# Reading mutations in a minibinder against LolD

The target is the lipoprotein-releasing system ATP-binding protein LolD from Bacteroidota: MIQIKALEYSYSDHKIFQFPDFTCLASQVLLLTGNSGVGKTTLLHLLGGMLLPRSGEILIDNYALQSLSESERDRFRGKYIGVVLQQNYFIESFNVLENVLTASYFGKGKTDIIRAKEILKYLGLEDYIYKKTYELSIGQQQRVSIARALINRPKVVLADEPTSSLDDENTMIVANLLESIAKEYQTAMIVVTHDVRLKERFQNQIRLI

The starting binder has 74 residues: SRFERLLRKIVRVLVRALRRFLASGDDSEEAWDEMVREAKRALLREYGIDLSERDVDNLALIVGRYARSFIYTR

Co-folded model of the target and the binder:
């Protein structure tokens, strides 16, 4: 699970962002919503261990993320935090399987081919593992990005606007998939979004003001 | 594996390049792009690895996620 308590952040001399307390349990999907400029990206970076809070706590199971050294946070990110970015940042010269394995290597120092194939099969991509990512549909590419986020057995998955480029049908497919993945892999799934289609689909939401 | 050996070489070059980028104190897009071009040349020169500038850029972003402290100390 992930919990936020009295979390504050500021860039240098800029305004202080104050974030509401919340909890996202393993196997749950939580939406983080709000208008532009309210700190959605800042909160995503705090939850991802890329920024240190000015004050307050970020608890992932028994770990206080804010109390870790820089090197400890780097290792923690690689082991326990998966990220699905709005842009996929695929390596075009690598096939689907190889793109997923880069996260395995960078996070844990070795490739886990069996797990990568298992995840890709779960996501309906078993026949595509040796194709290049640009040969896949946009929806299939999003599923490769999800596989990459899951390879290291994360406790938390942070998804940044995962449906913003999708039509209504594919948005609902991805939304249902995010929910089933959170349950299947026992991860706390946090989705940063302004997409009304997701806000209508999921009740568990925190609006940033 | 052969892919693991490839990734190890890529990581060596990219970590070195990222450390130089962070030590420079210049976090502009131009400085990032120059770091990417230098890493691309080094991969080819040192290991015969010929990757596009876009692939090197994306690999640097991925490596930076796992070694983020180098980026955020600027």
């Amino acid at each position: 699970m992930i919990q936020i308590k009295a979390l504050e952040y500021s860039y240098s001399d800029h305004k202080i962002f104050q974030f509401p307390d919340f909890t996202c349990l393993a196997s749950q999907v939580l939406l983080l919503t709000g208008n532009s400029g309210v700190g959605k990206t800042t909160l995503l970076h705090l939850l991802g261990g890329m920024l240190l809070p000015r004050s307050g706590e970020i608890l992932i199971d028994n770990y206080a993320l804010q109390s870790l050294s820089e090197s400890e946070r780097d290792r923690f990110r690689g082991k326990y935090i998966g990220v699905v970015l709005q842009q996929n940042y695929f390596i075009e010269s690598f096939n689907v399987l190889e793109n997923v394995l880069t996260a395995s290597y960078f996070g844990k120092g070795k490739t886990d081919i069996i797990r990568a194939k298992e995840i890709l099969k779960y996501l309906g991509l078993e026949d595509y593992i040796y194709k290049k990512t640009y040969e896949l549909s946009i929806g299939q590419q999003q599923r490769v990005s999800i596989a990459r986020a899951l390879i290291n057995r994360p406790k938390v998955v942070l998804a940044d606007e995962p449906t913003s480029s999708l039509d209504d049908e594919n948005t609902m497919i991805v939304a249902n998939l995010l929910e089933s993945i959170a349950k299947e892999y026992q991860t706390a799934m946090i989705v940063v979004t302004h997409d009304v289609r997701l806000k209508e689909r999921f009740q568990n939401q925190i609006r940033l003001i | 594996s052969r892919f693991e050996r490839l990734l190890r070489k890529i990581v060596r070059v990219l970590v070195r390049a990222l450390r130089r980028f962070l030590a420079s104190g210049d976090d502009s897009e131009e400085a990032w792009d120059e770091m990417v071009r230098e890493a691309k040349r080094a991969l080819l020169r040192e290991y015969g690895i010929d990757l596009s500038e876009r692939d090197v850029d994306n690999l640097a972003l991925i490596v930076g996620r796992y070694a983020r402290s180098f980026i955020y100390t600027r």

Binder helix 1 lies against target F94, E98, L101, T102, Y105 and F106 and reaches K110 and T111. Binder helix 3 runs from the target's Y89–S93 loop across F106 toward D74 and R77. Every structure and effect described here comes from computational prediction, with nothing measured. Each design is made from, and compared with, the best so far, called the incumbent.

## Design 1: N58E and Y72G

What happens when N58E introduces an acid and Y72G removes a ring?

Result: The pair is predicted to weaken binding greatly. Binder N58 hydrogen-bonds to the backbone of target F90, whereas E58 touches target Y89 and I91 without that bond. In the binder's tail, G72 gives up the tyrosine's contacts with target M50 and L51. Either loss could matter, and the start remains the incumbent.

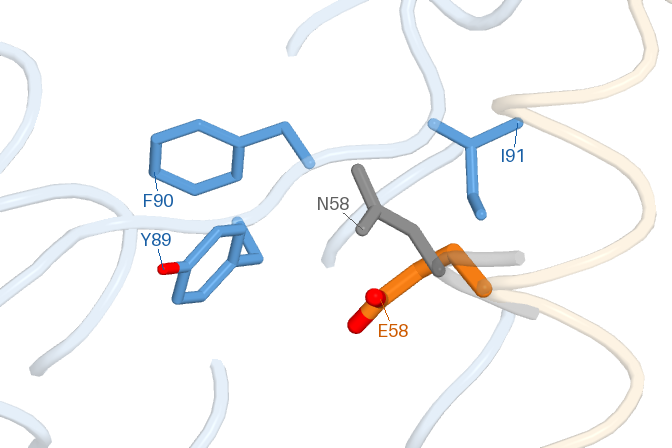
N58E is shown with target Y89, F90 and I91, the old side chain in gray, the new in orange and target residues in blue. Throughout, dashed lines are the polar contacts of just the one model drawn; a bond that most other predictions lack is treated as absent in the text.

## Design 2: F3H and N58L

How does the binder fare with F3H in helix 1 and N58L in helix 3?

Result: The predicted effect is strongly negative. In the incumbent, F3 rests against target F94, E98 and L101, and N58 bonds to the target backbone. Histidine is more polar than phenylalanine, and leucine's side chain cannot hydrogen-bond. The mutant cannot be placed reliably on the target, so its contacts are unknown.

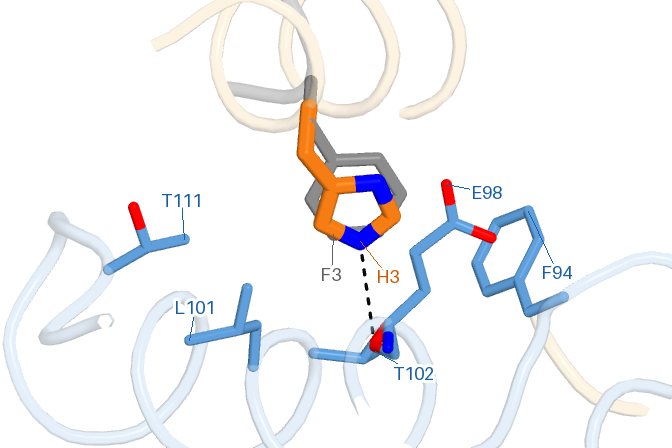
F3H is shown with target F94, E98, L101, T102 and T111.

## Design 3: N58D and R65A

What follows from N58D and R65A, both in helix 3?

Result: Together they are predicted to diminish binding sharply. Binder D58 only grazes target Y89, F90 and I91, perhaps because aspartate lacks asparagine's hydrogen-bond donor. Binder A65 keeps the main-chain bond to target R77. Suspicion falls on position 58, though the mutations are not separated.

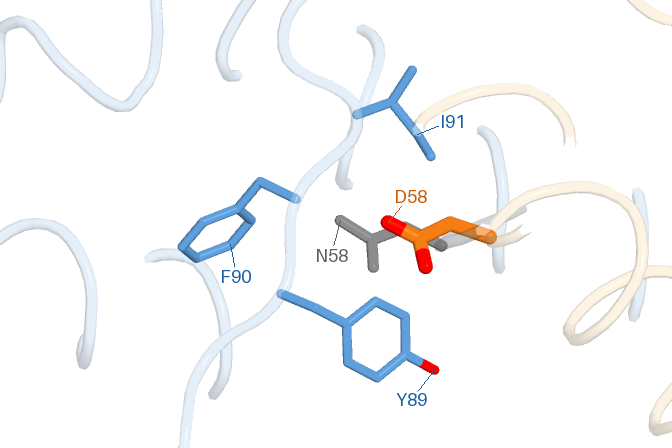
N58D appears beside target Y89, F90 and I91.

## Design 4: I62Q and S69G

Which way does binding move with I62Q and S69G?

Result: This design is predicted to strengthen binding. Like isoleucine, binder Q62 leans on target F106, but its amide also bonds to the backbone of target Y89. Binder G69 loses serine's hydrogen bonds to target D74 and just brushes M50 and R77. The new bond may outweigh that loss, but credit belongs to the pair, and both are carried forward.

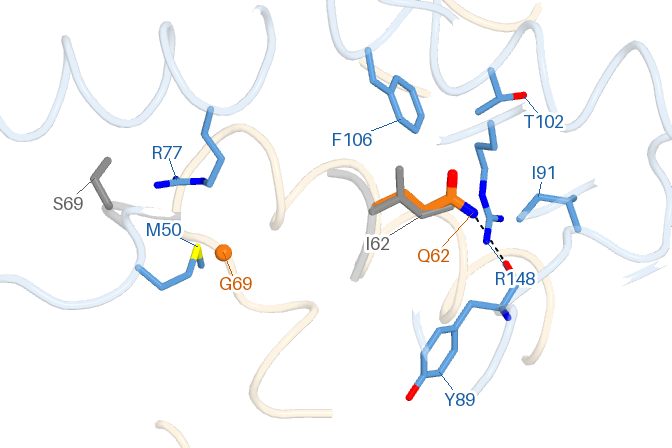
I62Q and S69G are drawn with target residues including M50, R77, Y89 and F106.

## Design 5: L61N

What does L61N do on its own?

Result: It is predicted to weaken binding. Binder L61 lies against target Y89, while N61 finds no lasting partner. A short polar side chain probably covers the aromatic ring less well. Farther away, binder E4 loses touch with target K110. Design 4 stays the incumbent.

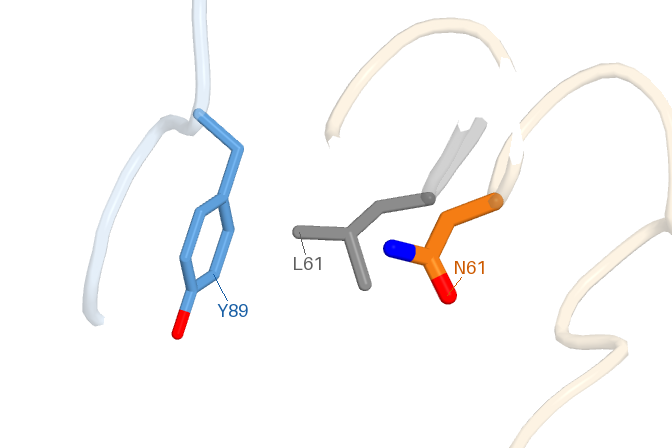
L61N is shown next to target Y89.

## Design 6: L61W and R65E

How do a larger side chain, L61W, and a charge reversal, R65E, combine?

Result: The predicted effect is negative. Binder W61 retains target Y89 and adds L85, E65 preserves the main-chain bond to target R77, and binder Y66 gains target V83. These contacts do not explain the decline, and neither mutation is kept.

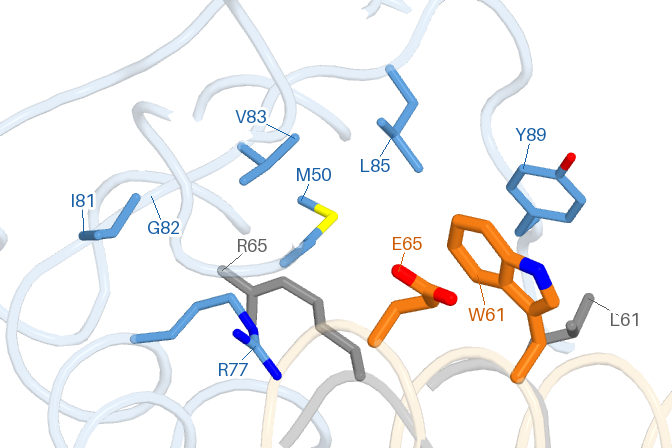
L61W and R65E appear with target residues including M50, R77, V83, L85 and Y89.

## Design 7: L59W and Q62N

What if L59W enlarges one side chain while Q62N shortens another?

Result: Binding is predicted to weaken greatly. Binder W59 keeps leucine's partners, target I91 and F106, and adds F94 and T102. Binder N62 matches glutamine's contacts with target F106 and the Y89 backbone. Crowding by tryptophan or strain from the shorter amide is conceivable, but the contacts reveal no cause.

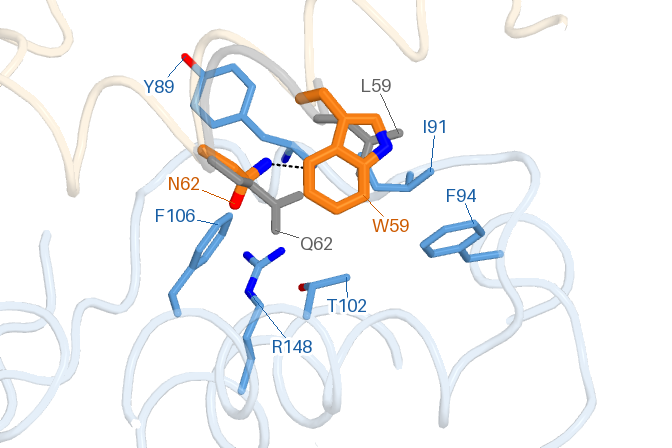
L59W and Q62N are shown among target Y89, I91, F94, T102, F106 and R148.

## Design 8: E4Q and N58Y

What is the effect of pairing E4Q with N58Y?

Result: The combination is predicted to diminish binding severely. Binder Q4 maintains glutamate's hydrogen bonds to target T111. Binder Y58 touches target Y89 and I91 but lacks the bond to F90, while binder L61 and Q62 both lose their hold on Y89. Disruption along this target loop seems the likelier cause.

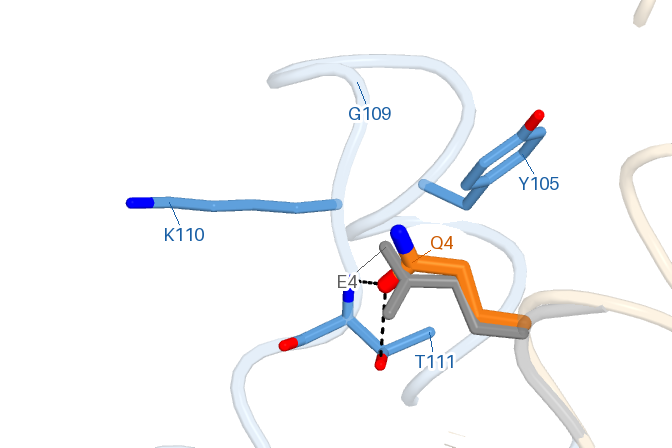
E4Q is drawn with target Y105, G109, K110 and T111.

## Design 9: N58Y and Q62M

How does N58Y behave alongside Q62M?

Result: A large negative effect is predicted. Here binder Y58 hydrogen-bonds to target R148 and the Y89 backbone, in place of asparagine's bond to F90. Binder M62 meets target T102 and F106 but drops glutamine's bond to Y89, and binder L61 also parts from Y89. The new contacts apparently cannot replace the old arrangement.

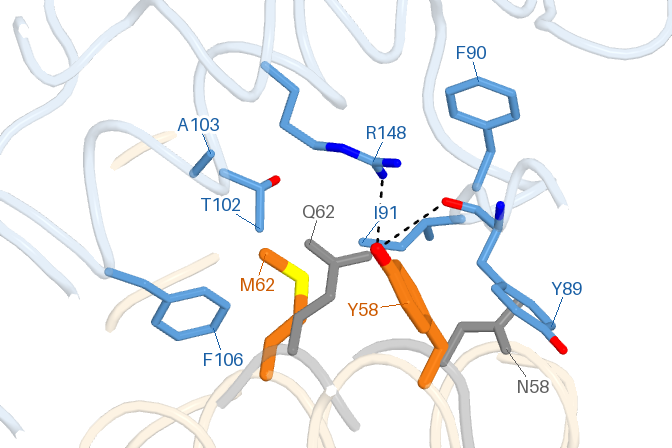
N58Y and Q62M appear with target residues including Y89, F90, T102, F106 and R148.

## Design 10: F3H

What happens with F3H alone?

Result: This mutation is predicted to weaken binding drastically. Again no dependable placement emerges, this time with binder N58 intact. The patch formed by target F94, E98 and L101 probably needs the nonpolar surface that binder F3 supplies. F3H could therefore account for design 2, leaving the effect of N58L unresolved.

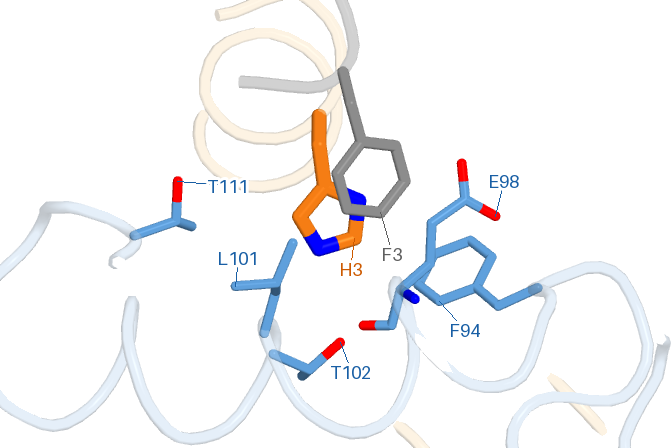
F3H is viewed against target F94, E98, L101, T102 and T111.

## Design 11: N58E

And what does N58E do by itself?

Result: It is predicted to diminish binding. Binder E58 contacts target Y89 and I91 but forfeits the F90 backbone bond, and binder L61 and Q62 lose their links to Y89. This suggests that asparagine's short amide helps align helix 3 with the loop. The steeper fall in design 1 may reflect Y72G, although the incumbents differ.

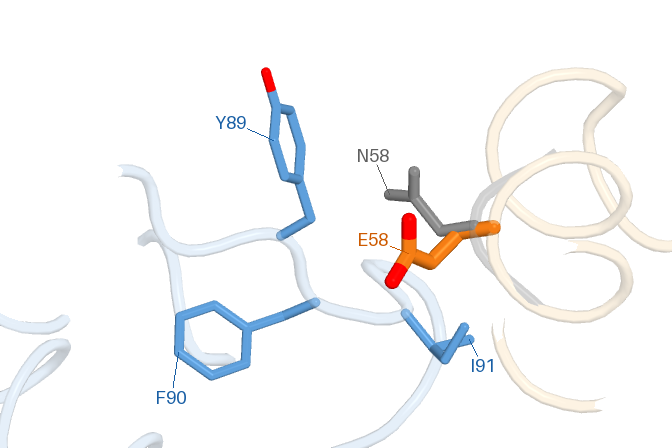
N58E is drawn beside target Y89, F90 and I91.

## Design 12: R68F

What comes of R68F, which trades a charge for a ring at the end of helix 3?

Result: The change is predicted to boost binding. Binder R68 forms a salt bridge with target E70 in the incumbent, whereas F68 merely skims target R77. Elsewhere, binder Y66 gains target A103 and binder I71 gains target M50, so the benefit may be indirect, through the seating of neighboring residues. R68F joins I62Q and S69G in the incumbent.

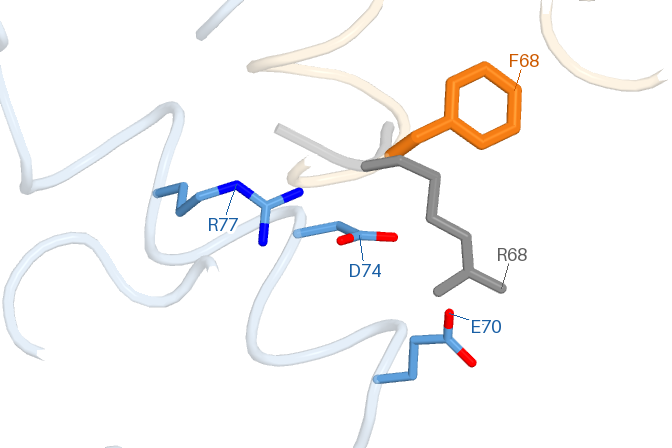
R68F is shown with target E70, D74 and R77.

## Design 13: V11K and R65F

How does the incumbent respond to V11K and R65F?

Result: The predicted effect is positive. Binder K11 lies against target Y105 and F106, as valine does. Binder F65 keeps arginine's contacts with target M50 and V83 and its main-chain bond to R77, and now nestles against R77 too. Binder Q62 switches its hydrogen bond from target Y89 to T102, and binder I71 exchanges target H45 for L85. A ring plausibly suits the nonpolar M50 and V83, but neither mutation is tested alone. Both are carried forward.

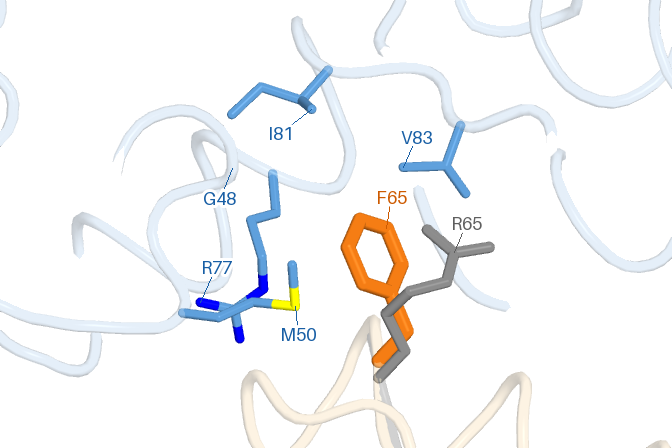
R65F appears among target G48, M50, R77, I81 and V83.

## Design 14: Y66H and F68D

What do Y66H and F68D do together?

Result: They are predicted to weaken binding. Binder H66 still meets target G78, F106 and G107, but loses A103 and the main-chain bond to R77. Binder D68 has only glancing contact, with target D74 instead of R77. Binder I71 leaves target M50 and L85, and Q62 loses its bond to target T102, suggesting that this end of the interface loosens. Design 13 remains the incumbent.

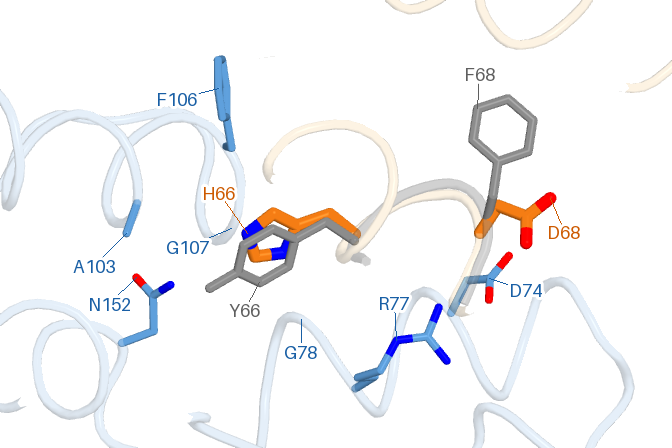
Y66H and F68D are drawn with target residues including D74, R77, G78, A103 and F106.

## Design 15: E4I and V63I

Where do the mutations E4I and V63I lead?

Result: Binding is predicted to stay about the same. Binder I4 touches target Y105 and T111 without glutamate's hydrogen bonds to T111, and I63 meets target F106 just as valine does. Binder Q62 bonds to the target Y89 backbone instead of T102. The T111 bonds may be dispensable, or the changes may offset each other. Neither mutation is kept.

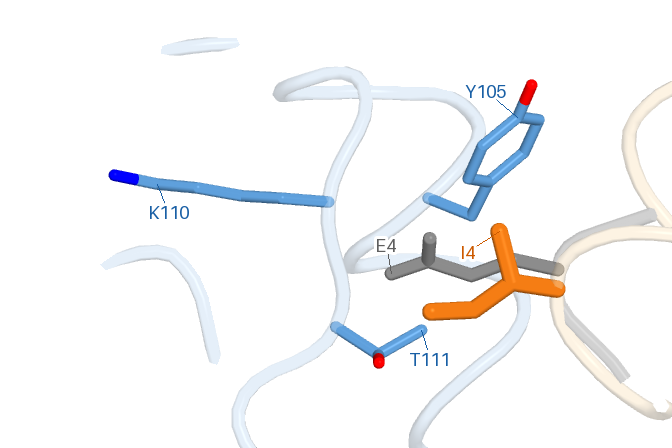
E4I is shown near target Y105, K110 and T111.

## The overall best and what LolD favors

Design 13 is the best overall. Its mutations V11K, I62Q, R65F, R68F and S69G are together predicted to strengthen binding greatly over the start.

Its sequence is: SRFERLLRKIKRVLVRALRRFLASGDDSEEAWDEMVREAKRALLREYGIDLSERDVDNLALQVGFYAFGFIYTR

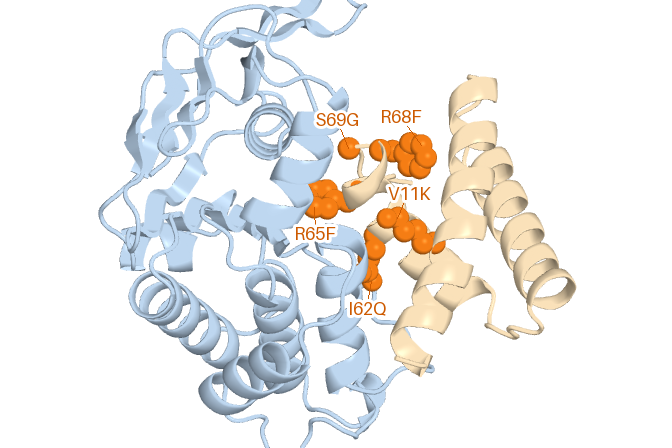
The final complex shows the target in pale blue and the binder in pale orange, with side chains that differ from the start as orange spheres.

In binder helix 1, the predictions favor phenylalanine at position 3, which joins L6 and L7 around target F94. In helix 3, they favor asparagine at 58 for the target F90 backbone and leucine at 61 for target Y89. Binder R54 and D55 also engage that loop but are never varied. Around target F106, the favored binder has aliphatic side chains at 59 and 63, tyrosine at 66 and a hydrogen-bonding glutamine at 62. Phenylalanine is favored at 68 and, in company with K11, at 65 facing target M50 and V83.

The predictions argue against histidine at binder position 3, replacing N58, and a small polar residue at 61. They also disfavor the pairs L59W with Q62N, L61W with R65E, and Y66H with F68D. Extra contacts from a bulky side chain do not by themselves bring stronger predicted binding.